# Antibody Fv variants against a Dyella DUF2188 protein

The site on this DUF2188 domain-containing protein from Dyella posed a problem of mixed chemistry. Acidic and basic side chains crowded together on a helical surface, next to a nonpolar patch and a loop. A binder had to cover the nonpolar surface while replacing the water it displaced from charged groups. All structures and binding effects described here were computed, and only experiments could confirm them.

Target sequence: MVIYSLRQSPDGDWSIRRDSATLFSQLRLGPAIQLARETARDEYNRSGRSTCVEMPGPASTIRLAQYAHPGQVLPIQSAVA

Starting Fv: VH: QVQLQESGPGLVKPSETLSLTCTVSGFPVSGSNWHWVRQAPGKGLEWLGVIDDDGNTNYNTPFTSRLTISVDTSKNQFSLKLSSVTAADTAVYYCARSIVRALDHWGQGTLVTVSS VL: EIVLTQSPDFQSVTPKEKVTITCRASQSVSNFLHWYQQKPDQSPKLLIKHANQLASGIPSRFSGSGSGTDFTLTINSLEAEDAATYYCQQGLPYPSTFGQGTKLEIK

A model of the two together, with the target as the first chain:
């Protein structure tokens, strides 16, 4: 499963990482969430590999979205937008 | 393999509604973002709007009151309706798909003339 | 609304020479800047996505660079078939916008 993660910089802007590689940076949170979901969807549709979107929460990682074959879908937590 | 084809009337009377359909083959319309772009004769490209896989739309500011983009998943099509047209709406209309915001596939375009 | 300003509006260029076209955004678009080629009576074709990634099937003489507000399309060793109008486009945020275009002609 490919993981897209949202990370906040010390300056307060947001980046999107695909596993360990930063793909997009200098984003506001709302657009970052939208773009991460769109990018994960588009990769799943191209490759067939499951993808998800995560961000850090207060106590644990929050899963914002998942794109997978039926039977592998996990509940999606509400996103900060 | 993804192909897009615009269809609809080439002539529309002023004040009426311009209606176009984009037929998508080689990819499900439910799996991407779909755009309309137009180009007035001799002019540049103008982005009109987008519809995503959840049915959410975003329209360019001048068109928010006149433009409707919709999807028909059973026919694998998406459509444009632009109401209250004038001669200024005469253009070649393109449908396009985006992958991560880049427009990677375009239809061949269809000229729509607004004239009495 | 993000305004994209291309430079130059028009350029006449000798074959085999290097061509540089610029696109300036009125505010940062990160790397969501894409380049398109449009030949007369044809639909646009994606050349470069996300500032610097070559699109499928595009010759390696095309390249892109930049981030934030200042972007460049480069054609190394121009060929006659490269005579066209070139557009930049920002994809984030919506509404998406295009530059005014740069027309290239062959001398």
């Amino acid at each position: 499963m490919v993981i897209y993660s949202l990370r906040q910089s010390p300056d307060g802007d947001w980046s999107i990482r695909r596993d360990s590689a930063t793909l997009f940076s200098q984003l506001r949170l709302g657009p970052a969430i939208q773009l991460a979901r769109e990018t994960a969807r588009d990769e799943y549709n191209r490759s067939g590999r499951s993808t998800c979107v995560e961000m850090p929460g207060p106590a644990s990682t929050i899963r914002l979205a998942q794109y997978a074959h039926p039977g592998q879908v996990l509940p999606i937590q509400s996103a900060v937008a | 393999q993804v192909q897009l084809q615009e269809s609809g009337p080439g002539l529309v009377k002023p004040s009426e509604t311009l209606s176009l359909t984009c037929t998508v083959s080689g990819f499900p319309v439910s799996g991407s973002n779909w755009h309309w772009v137009r180009q007035a004769p001799g002019k540049g490209l103008e982005w009109l709007g987008v519809i995503d896989d959840d049915g959410n739309t975003n329209y360019n500011t001048p068109f928010t009151s006149r433009l409707t983009i919709s999807v028909d998943t059973s026919k694998n099509q998406f459509s444009l309706k632009l109401s209250s047209v004038t001669a200024a709406d005469t253009a070649v209309y393109y449908c396009a798909r985006s992958i991560v915001r880049a427009l990677d596939h375009w239809g061949q375009g269809t000229l729509v003339t607004v004239s009495s | 609304e993000i305004v994209l300003t291309q430079s130059p509006d028009f350029q006449s260029v000798t074959p085999k020479e290097k061509v540089t076209i610029t696109c300036r955004a009125s505010q940062s678009v990160s790397n969501f800047l894409h380049w398109y080629q449009q030949k007369p009576d044809q639909s646009p074709k994606l050349l470069i996505k996300h500032a610097n990634q070559l699109a499928s099937g595009i010759p390696s003489r095309f390249s892109g660079s930049g981030s934030g507000t200042d972007f460049t399309l480069t054609i190394n060793s121009l060929e006659a078939e490269d005579a066209a109008t070139y557009y930049c486009q920002q994809g984030l945020p919506y509404p998406s916008t295009f530059g005014q275009g740069t027309k290239l002609e062959i001398k």

Numbering runs sequentially along each chain. Binder residues carry VH or VL, and unprefixed residues belong to the target. In the starting model, the first lead of the series, VH mainly faced the helical stretch from E38 to N45, while VL covered F24, S25, P31 and L35.

## Design 1: VH T57->P

Proline replaced a CDR-H2 threonine that had no persistent contact with the target. The design ranked about level with the current lead and was not kept. The proline made no lasting contact either, which probably explained the indifference.

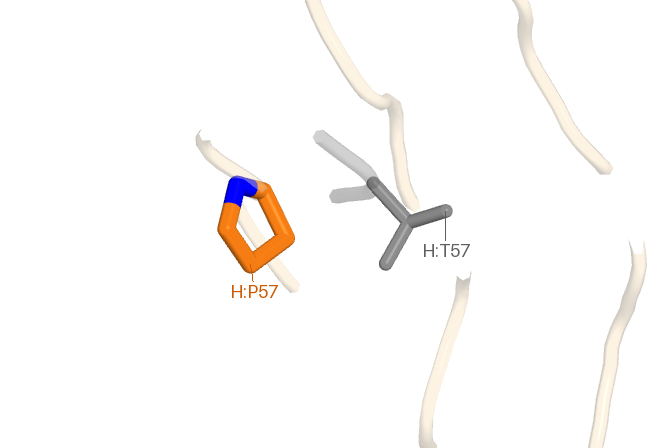
VH T57->P, with the old side chain gray and the new one orange; target residues, blue in close-ups, were too distant to draw. Throughout, dashed lines are the polar contacts of just the one model drawn; the text goes by what most predictions agree on, which may be fewer bonds.

## Design 2: VH R101->K / VL S30->D

VH R101 in CDR-H3 lay against E38 and formed a salt bridge with it, while VL S30 in CDR-L1 hydrogen-bonded to the S25 backbone. The pair gave a poorer predicted binder, with no reliable binding pose. Lysine retained the charge but may have lacked arginine's reach and branched hydrogen bonding, although the aspartate could also have been responsible.

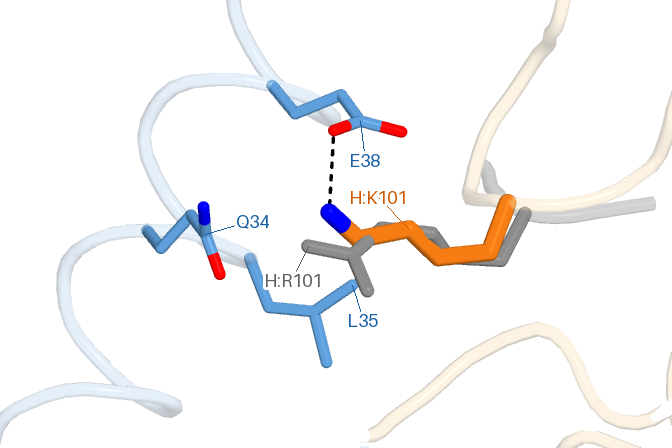
VH R101->K beside target Q34, L35 and E38.

## Design 3: VH R101->T

This edit changed only the arginine paired with E38. The modelled interaction became far weaker, and the complex could not be placed with confidence. Short, neutral threonine presumably left the glutamate without its charged partner.

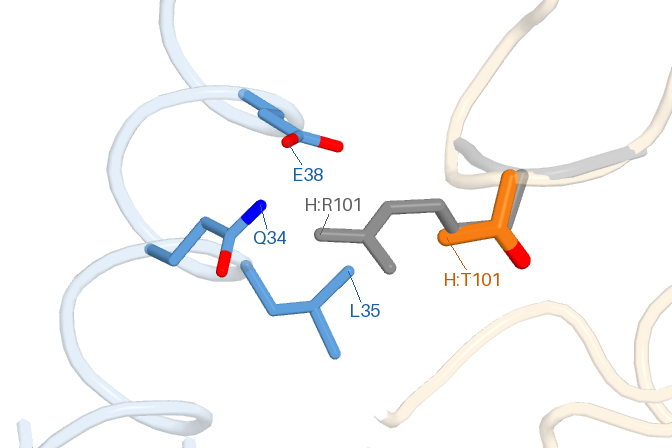
VH R101->T with target Q34, L35 and E38.

## Design 4: VH R101->Y

A large aromatic residue replaced the same partner of E38. The design ranked far worse than the current lead and yielded no dependable pose. Bulk and a hydroxyl apparently could not substitute for a flexible, positively charged side chain.

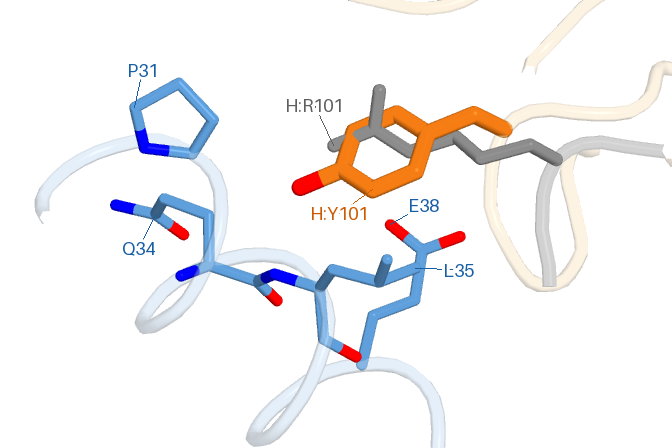
VH R101->Y near target P31, Q34, L35 and E38.

## Design 5: VH D53->N / VH V100->S

VH D53 in CDR-H2 formed a salt bridge with R41. VH V100 in CDR-H3 rested against F24 and T39, and its backbone hydrogen-bonded to D42. With both replaced, the modelled interface deteriorated and the pose became uncertain. One edit removed a charge and the other removed nonpolar surface, so either could have caused the decline.

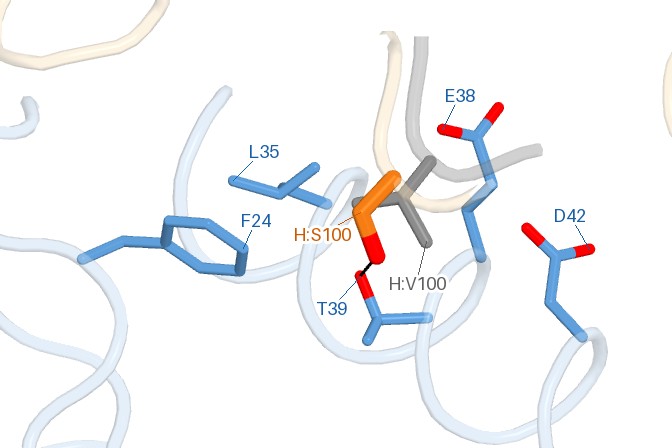
VH V100->S among target F24, L35, E38, T39 and D42.

## Design 6: VH G31->R / VL P93->L

VH G31 in CDR-H1 hydrogen-bonded to N45 through its backbone, whereas VL P93 in CDR-L3 had no consistent target contact. The modelled interaction grew stronger, and this design became the current lead.

VH R31 kept that bond, added a backbone bond to R41 and lay against N45, while VL L93 reached P31. Elsewhere, VH R101 gained contact with L35, but VH V100 lost F24 and VL S30 lost its bond to S25. Added packing plausibly helped, though neither edit was tested alone.

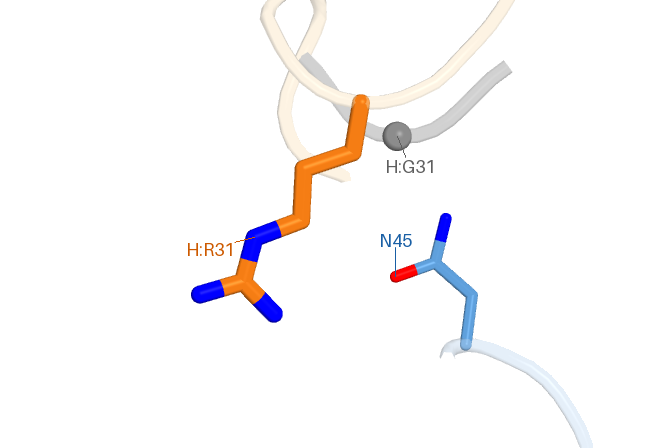
VH G31->R next to target N45.

## Design 7: VH F27->A / VL F32->Y

VH F27 in CDR-H1 leaned on N45, and VL F32 in CDR-L1 covered F24 and L35. The result was a much poorer predicted binder, without a trustworthy pose. Alanine removed an aromatic contact, while tyrosine may have pushed a hydroxyl into nonpolar surroundings. Their separate costs remained unknown.

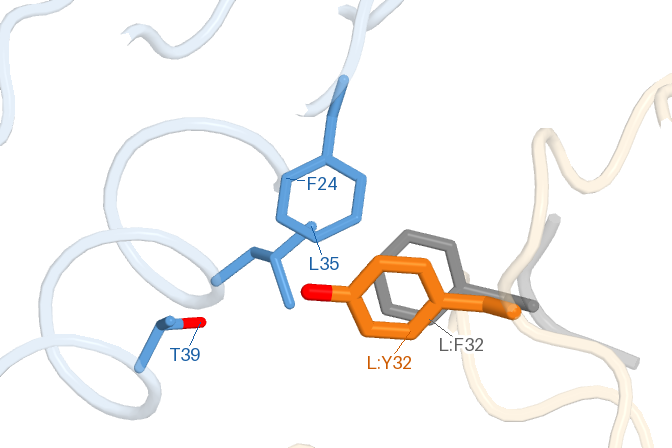
VL F32->Y with target F24, L35 and T39.

## Design 8: VL N31->Q

VL N31 in CDR-L1 only grazed F24. Lengthened by one methylene, it gave a design that ranked better and took over as the current lead.

VL Q31 packed against F24, probably because of its longer reach. VH V100 regained F24, VL S30 recovered its bond to the S25 backbone, and VH R101 hydrogen-bonded to Q34. The backbone bond from VH R31 to R41 was lost.

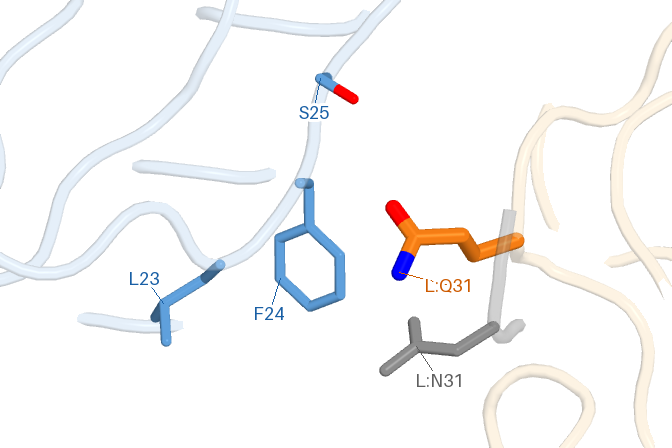
VL N31->Q beside target L23, F24 and S25.

## Design 9: VH R31->S / VH V100->P

VH R31 touched N45 and bonded to it through its backbone. VH V100 contacted F24, T39 and D42, with a backbone bond to D42. The modelled interface deteriorated sharply.

VH S31 made backbone bonds to R41 and N45 but lost the packing, and VH P100 retained only T39. Proline has no amide hydrogen to donate to D42, making it a likely cause, although the serine may have contributed.

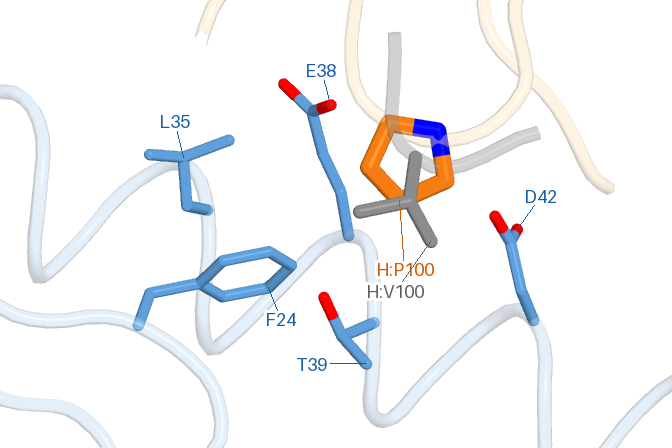
VH V100->P among target F24, L35, E38, T39 and D42.

## Design 10: VH R101->S / VL H50->N

VH R101 now engaged Q34 and L35 besides pairing with E38, while VL H50 in CDR-L2 had no stable contact. This combination ranked far worse, and no reliable pose emerged. The outcome fitted the earlier losses of the arginine and said little about the histidine.

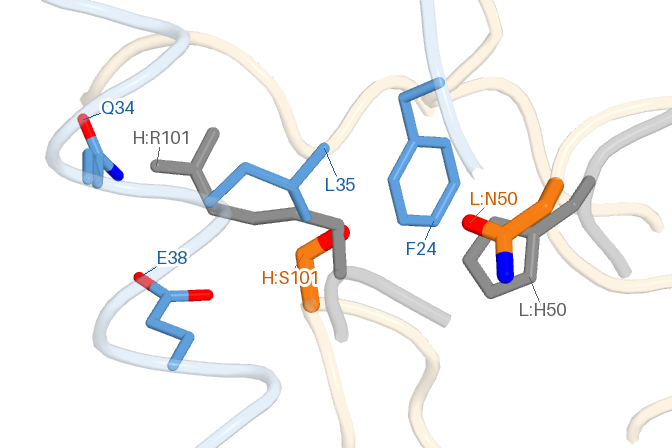
VH R101->S / VL H50->N with target F24, Q34, L35 and E38.

## Design 11: VH D53->Y

Tyrosine replaced the aspartate that lay against R41 and formed a salt bridge with it. The modelled interaction became far stronger, and the edit was carried into the current lead.

VH Y53 packed along R41 and D42 and hydrogen-bonded to both D42 and the E38 backbone. Neighbouring VH D54 switched its salt bridge from R37 to R41. VH F27 moved from N45 to R46, which VH I99 also reached, and VH N33 lost its bond to R41. The likely benefit was that the ring covered more of the helix and anchored its hydroxyl there, while R41 still had an acidic partner.

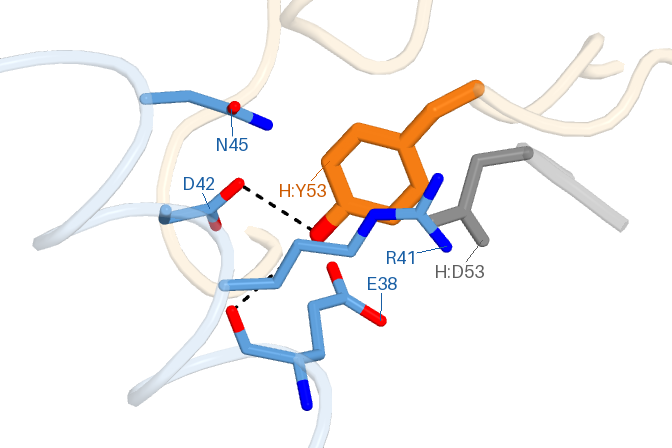
VH D53->Y against target E38, R41, D42 and N45.

## Design 12: VH R31->H

The arginine packed against N45 and made a backbone hydrogen bond to it. With histidine, the modelled interaction was essentially unchanged, so the current lead stayed. VH H31 reproduced both contacts, suggesting that they did not require arginine's full charge or length.

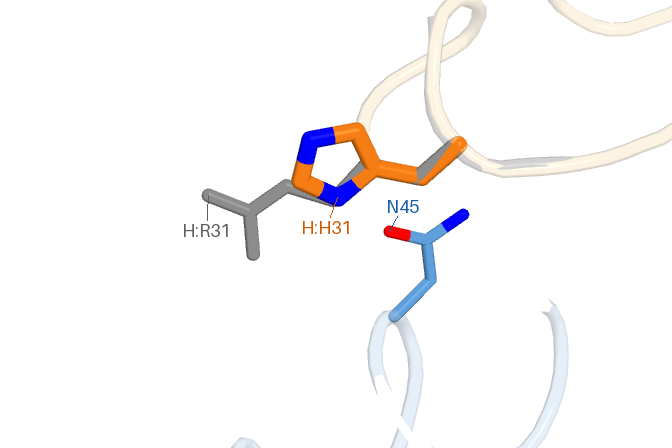
VH R31->H next to target N45.

## Design 13: VH Y53->E / VL S30->Q

VH Y53 engaged E38, R41 and D42, while VL S30 now bonded to the Q26 backbone and touched L27. The design was a far poorer predicted binder.

In a shifted pose, VH E53 formed a salt bridge with R41 and a hydrogen bond to Y67, and VL Q30 bonded to the S25 and Q26 backbones. VH D54 lost R41, and VH F27 and VH I99 lost R46. The new polar contacts apparently did not repay these losses and that of the ring, though the edits could not be judged separately.

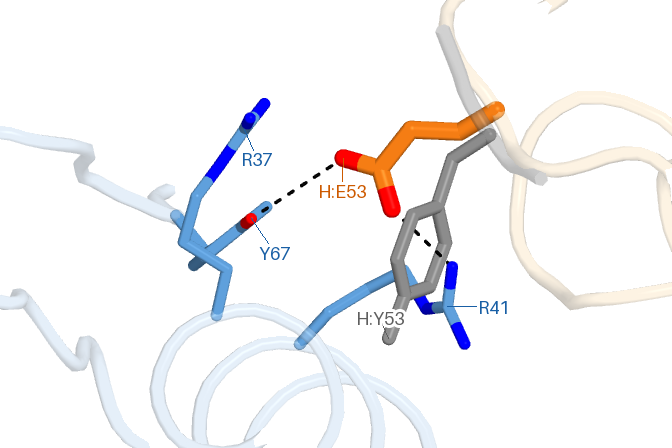
VH Y53->E with target R37, R41 and Y67, the old binder overlaid on the new pose.

## Design 14: VL L92->V

VL L92 in CDR-L3 made only glancing contact with L27, P31 and L35. The ranking hardly moved, and the edit was not retained. Valine brushed the same residues, and VL L93 picked up contact with P31. This loosely packed position seemed to tolerate either size.

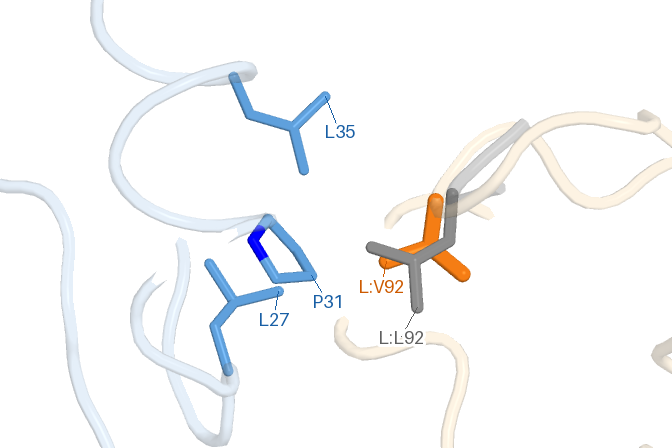
VL L92->V near target L27, P31 and L35.

## Design 15: VL S30->Y / VL H50->V

VL S30 contacted the Q26 backbone and L27, and in the current lead VL H50 rested on F24. The modelled interaction weakened greatly, leaving no credible pose. Tyrosine may have crowded the target loop, or valine may have fallen short of F24, but no contacts were available to decide.

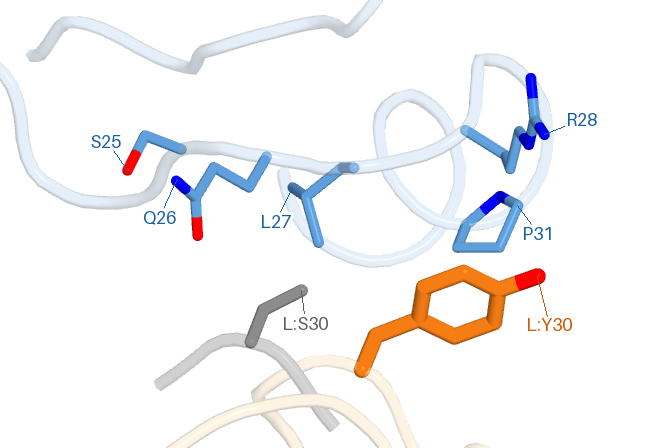
VL S30->Y beside target S25, Q26, L27, R28 and P31.

## Design 16: VL Q31->F / VL H50->M

Both original residues packed against F24, and VL Q31 also hydrogen-bonded to the backbone and side chain of S25. The design ranked far worse, and its pose was unresolved. Phenylalanine could not make the glutamine's hydrogen bonds, a plausible cost, although replacing the histidine ring may also have mattered.

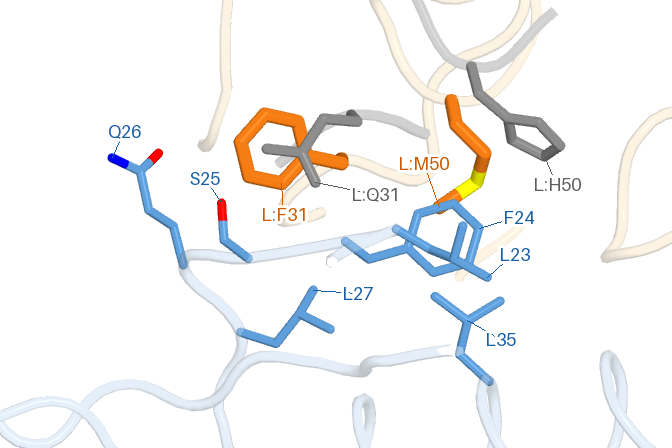
VL Q31->F / VL H50->M with target L23, F24, S25, Q26, L27 and L35.

## Design 17: VH N33->Y

VH N33 in CDR-H1 hydrogen-bonded to E38. With tyrosine there, the modelled interface deteriorated severely. VH Y33 lay against E38 without that bond, and VH Y53 lost its packing against D42. The ring probably shielded the carboxylate from water without satisfying it.

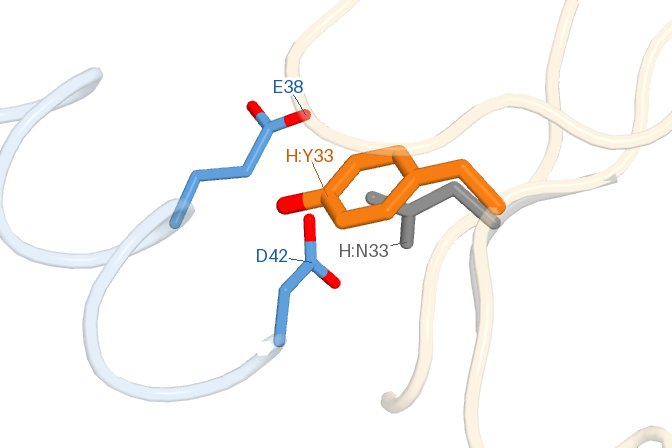
VH N33->Y near target E38 and D42.

## Design 18: VH Y53->S

Serine replaced the tyrosine spanning E38, R41 and D42, keeping a hydroxyl but no ring. The design ranked worse than the current lead.

VH S53 hydrogen-bonded to R41 and N45, and VH D52 formed a salt bridge with R41. VH N33 switched from E38 to D42, while VH I99 and VH V100 stopped packing against D42. Tyrosine's advantage therefore seemed to depend on the surface and reach of its ring.

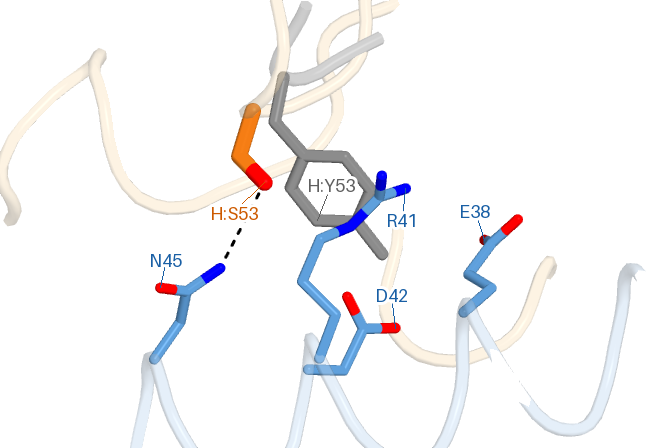
VH Y53->S with target E38, R41, D42 and N45.

## The final design and what the target favored

Design 11 was the best overall, ranking far better than the start with a confidently predicted interface. It carried VH G31->R / VH D53->Y / VL N31->Q / VL P93->L.

Final Fv: VH: QVQLQESGPGLVKPSETLSLTCTVSGFPVSRSNWHWVRQAPGKGLEWLGVIDYDGNTNYNTPFTSRLTISVDTSKNQFSLKLSSVTAADTAVYYCARSIVRALDHWGQGTLVTVSS VL: EIVLTQSPDFQSVTPKEKVTITCRASQSVSQFLHWYQQKPDQSPKLLIKHANQLASGIPSRFSGSGSGTDFTLTINSLEAEDAATYYCQQGLLYPSTFGQGTKLEIK

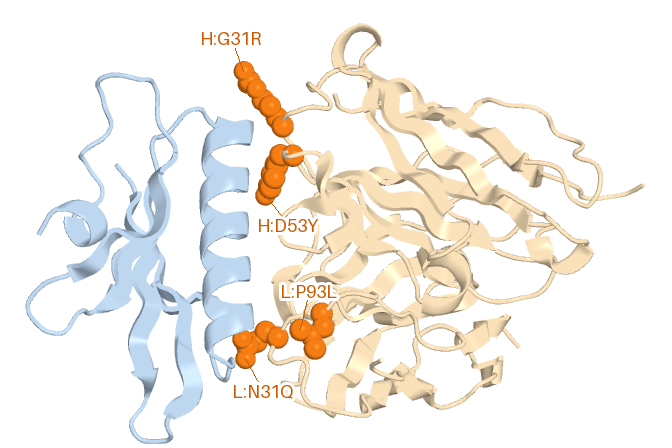
The final complex, with the target pale blue, the binder pale orange and side chains differing from the start as orange spheres.

Along the helix, the predictions favored specific partners for the acidic residues. E38 was best served by arginine at VH 101 and a compact hydrogen-bonding amide at VH 33. At VH 100, valine offered nonpolar packing and a backbone able to bond to D42. Tyrosine at VH 53 combined packing with hydrogen bonds and outranked both aspartate and serine, with VH D54 pairing with R41.

Around F24 and the adjoining loop, the predictions favored glutamine at VL 31 for its reach and polar tip. Keeping VL S30, VL F32 and VL H50 there, and VH F27 near R46, also looked preferable, although that evidence came only from paired edits. VH 31, VH 57 and VL 92 each tolerated a single substitution.

The models argued against removing the arginine opposite E38, placing a bulky ring at VH 33 or giving up the ring at VH 53. More tentatively, they disfavored proline or serine at VH 100 and nonpolar replacements for the polar VL residues around F24.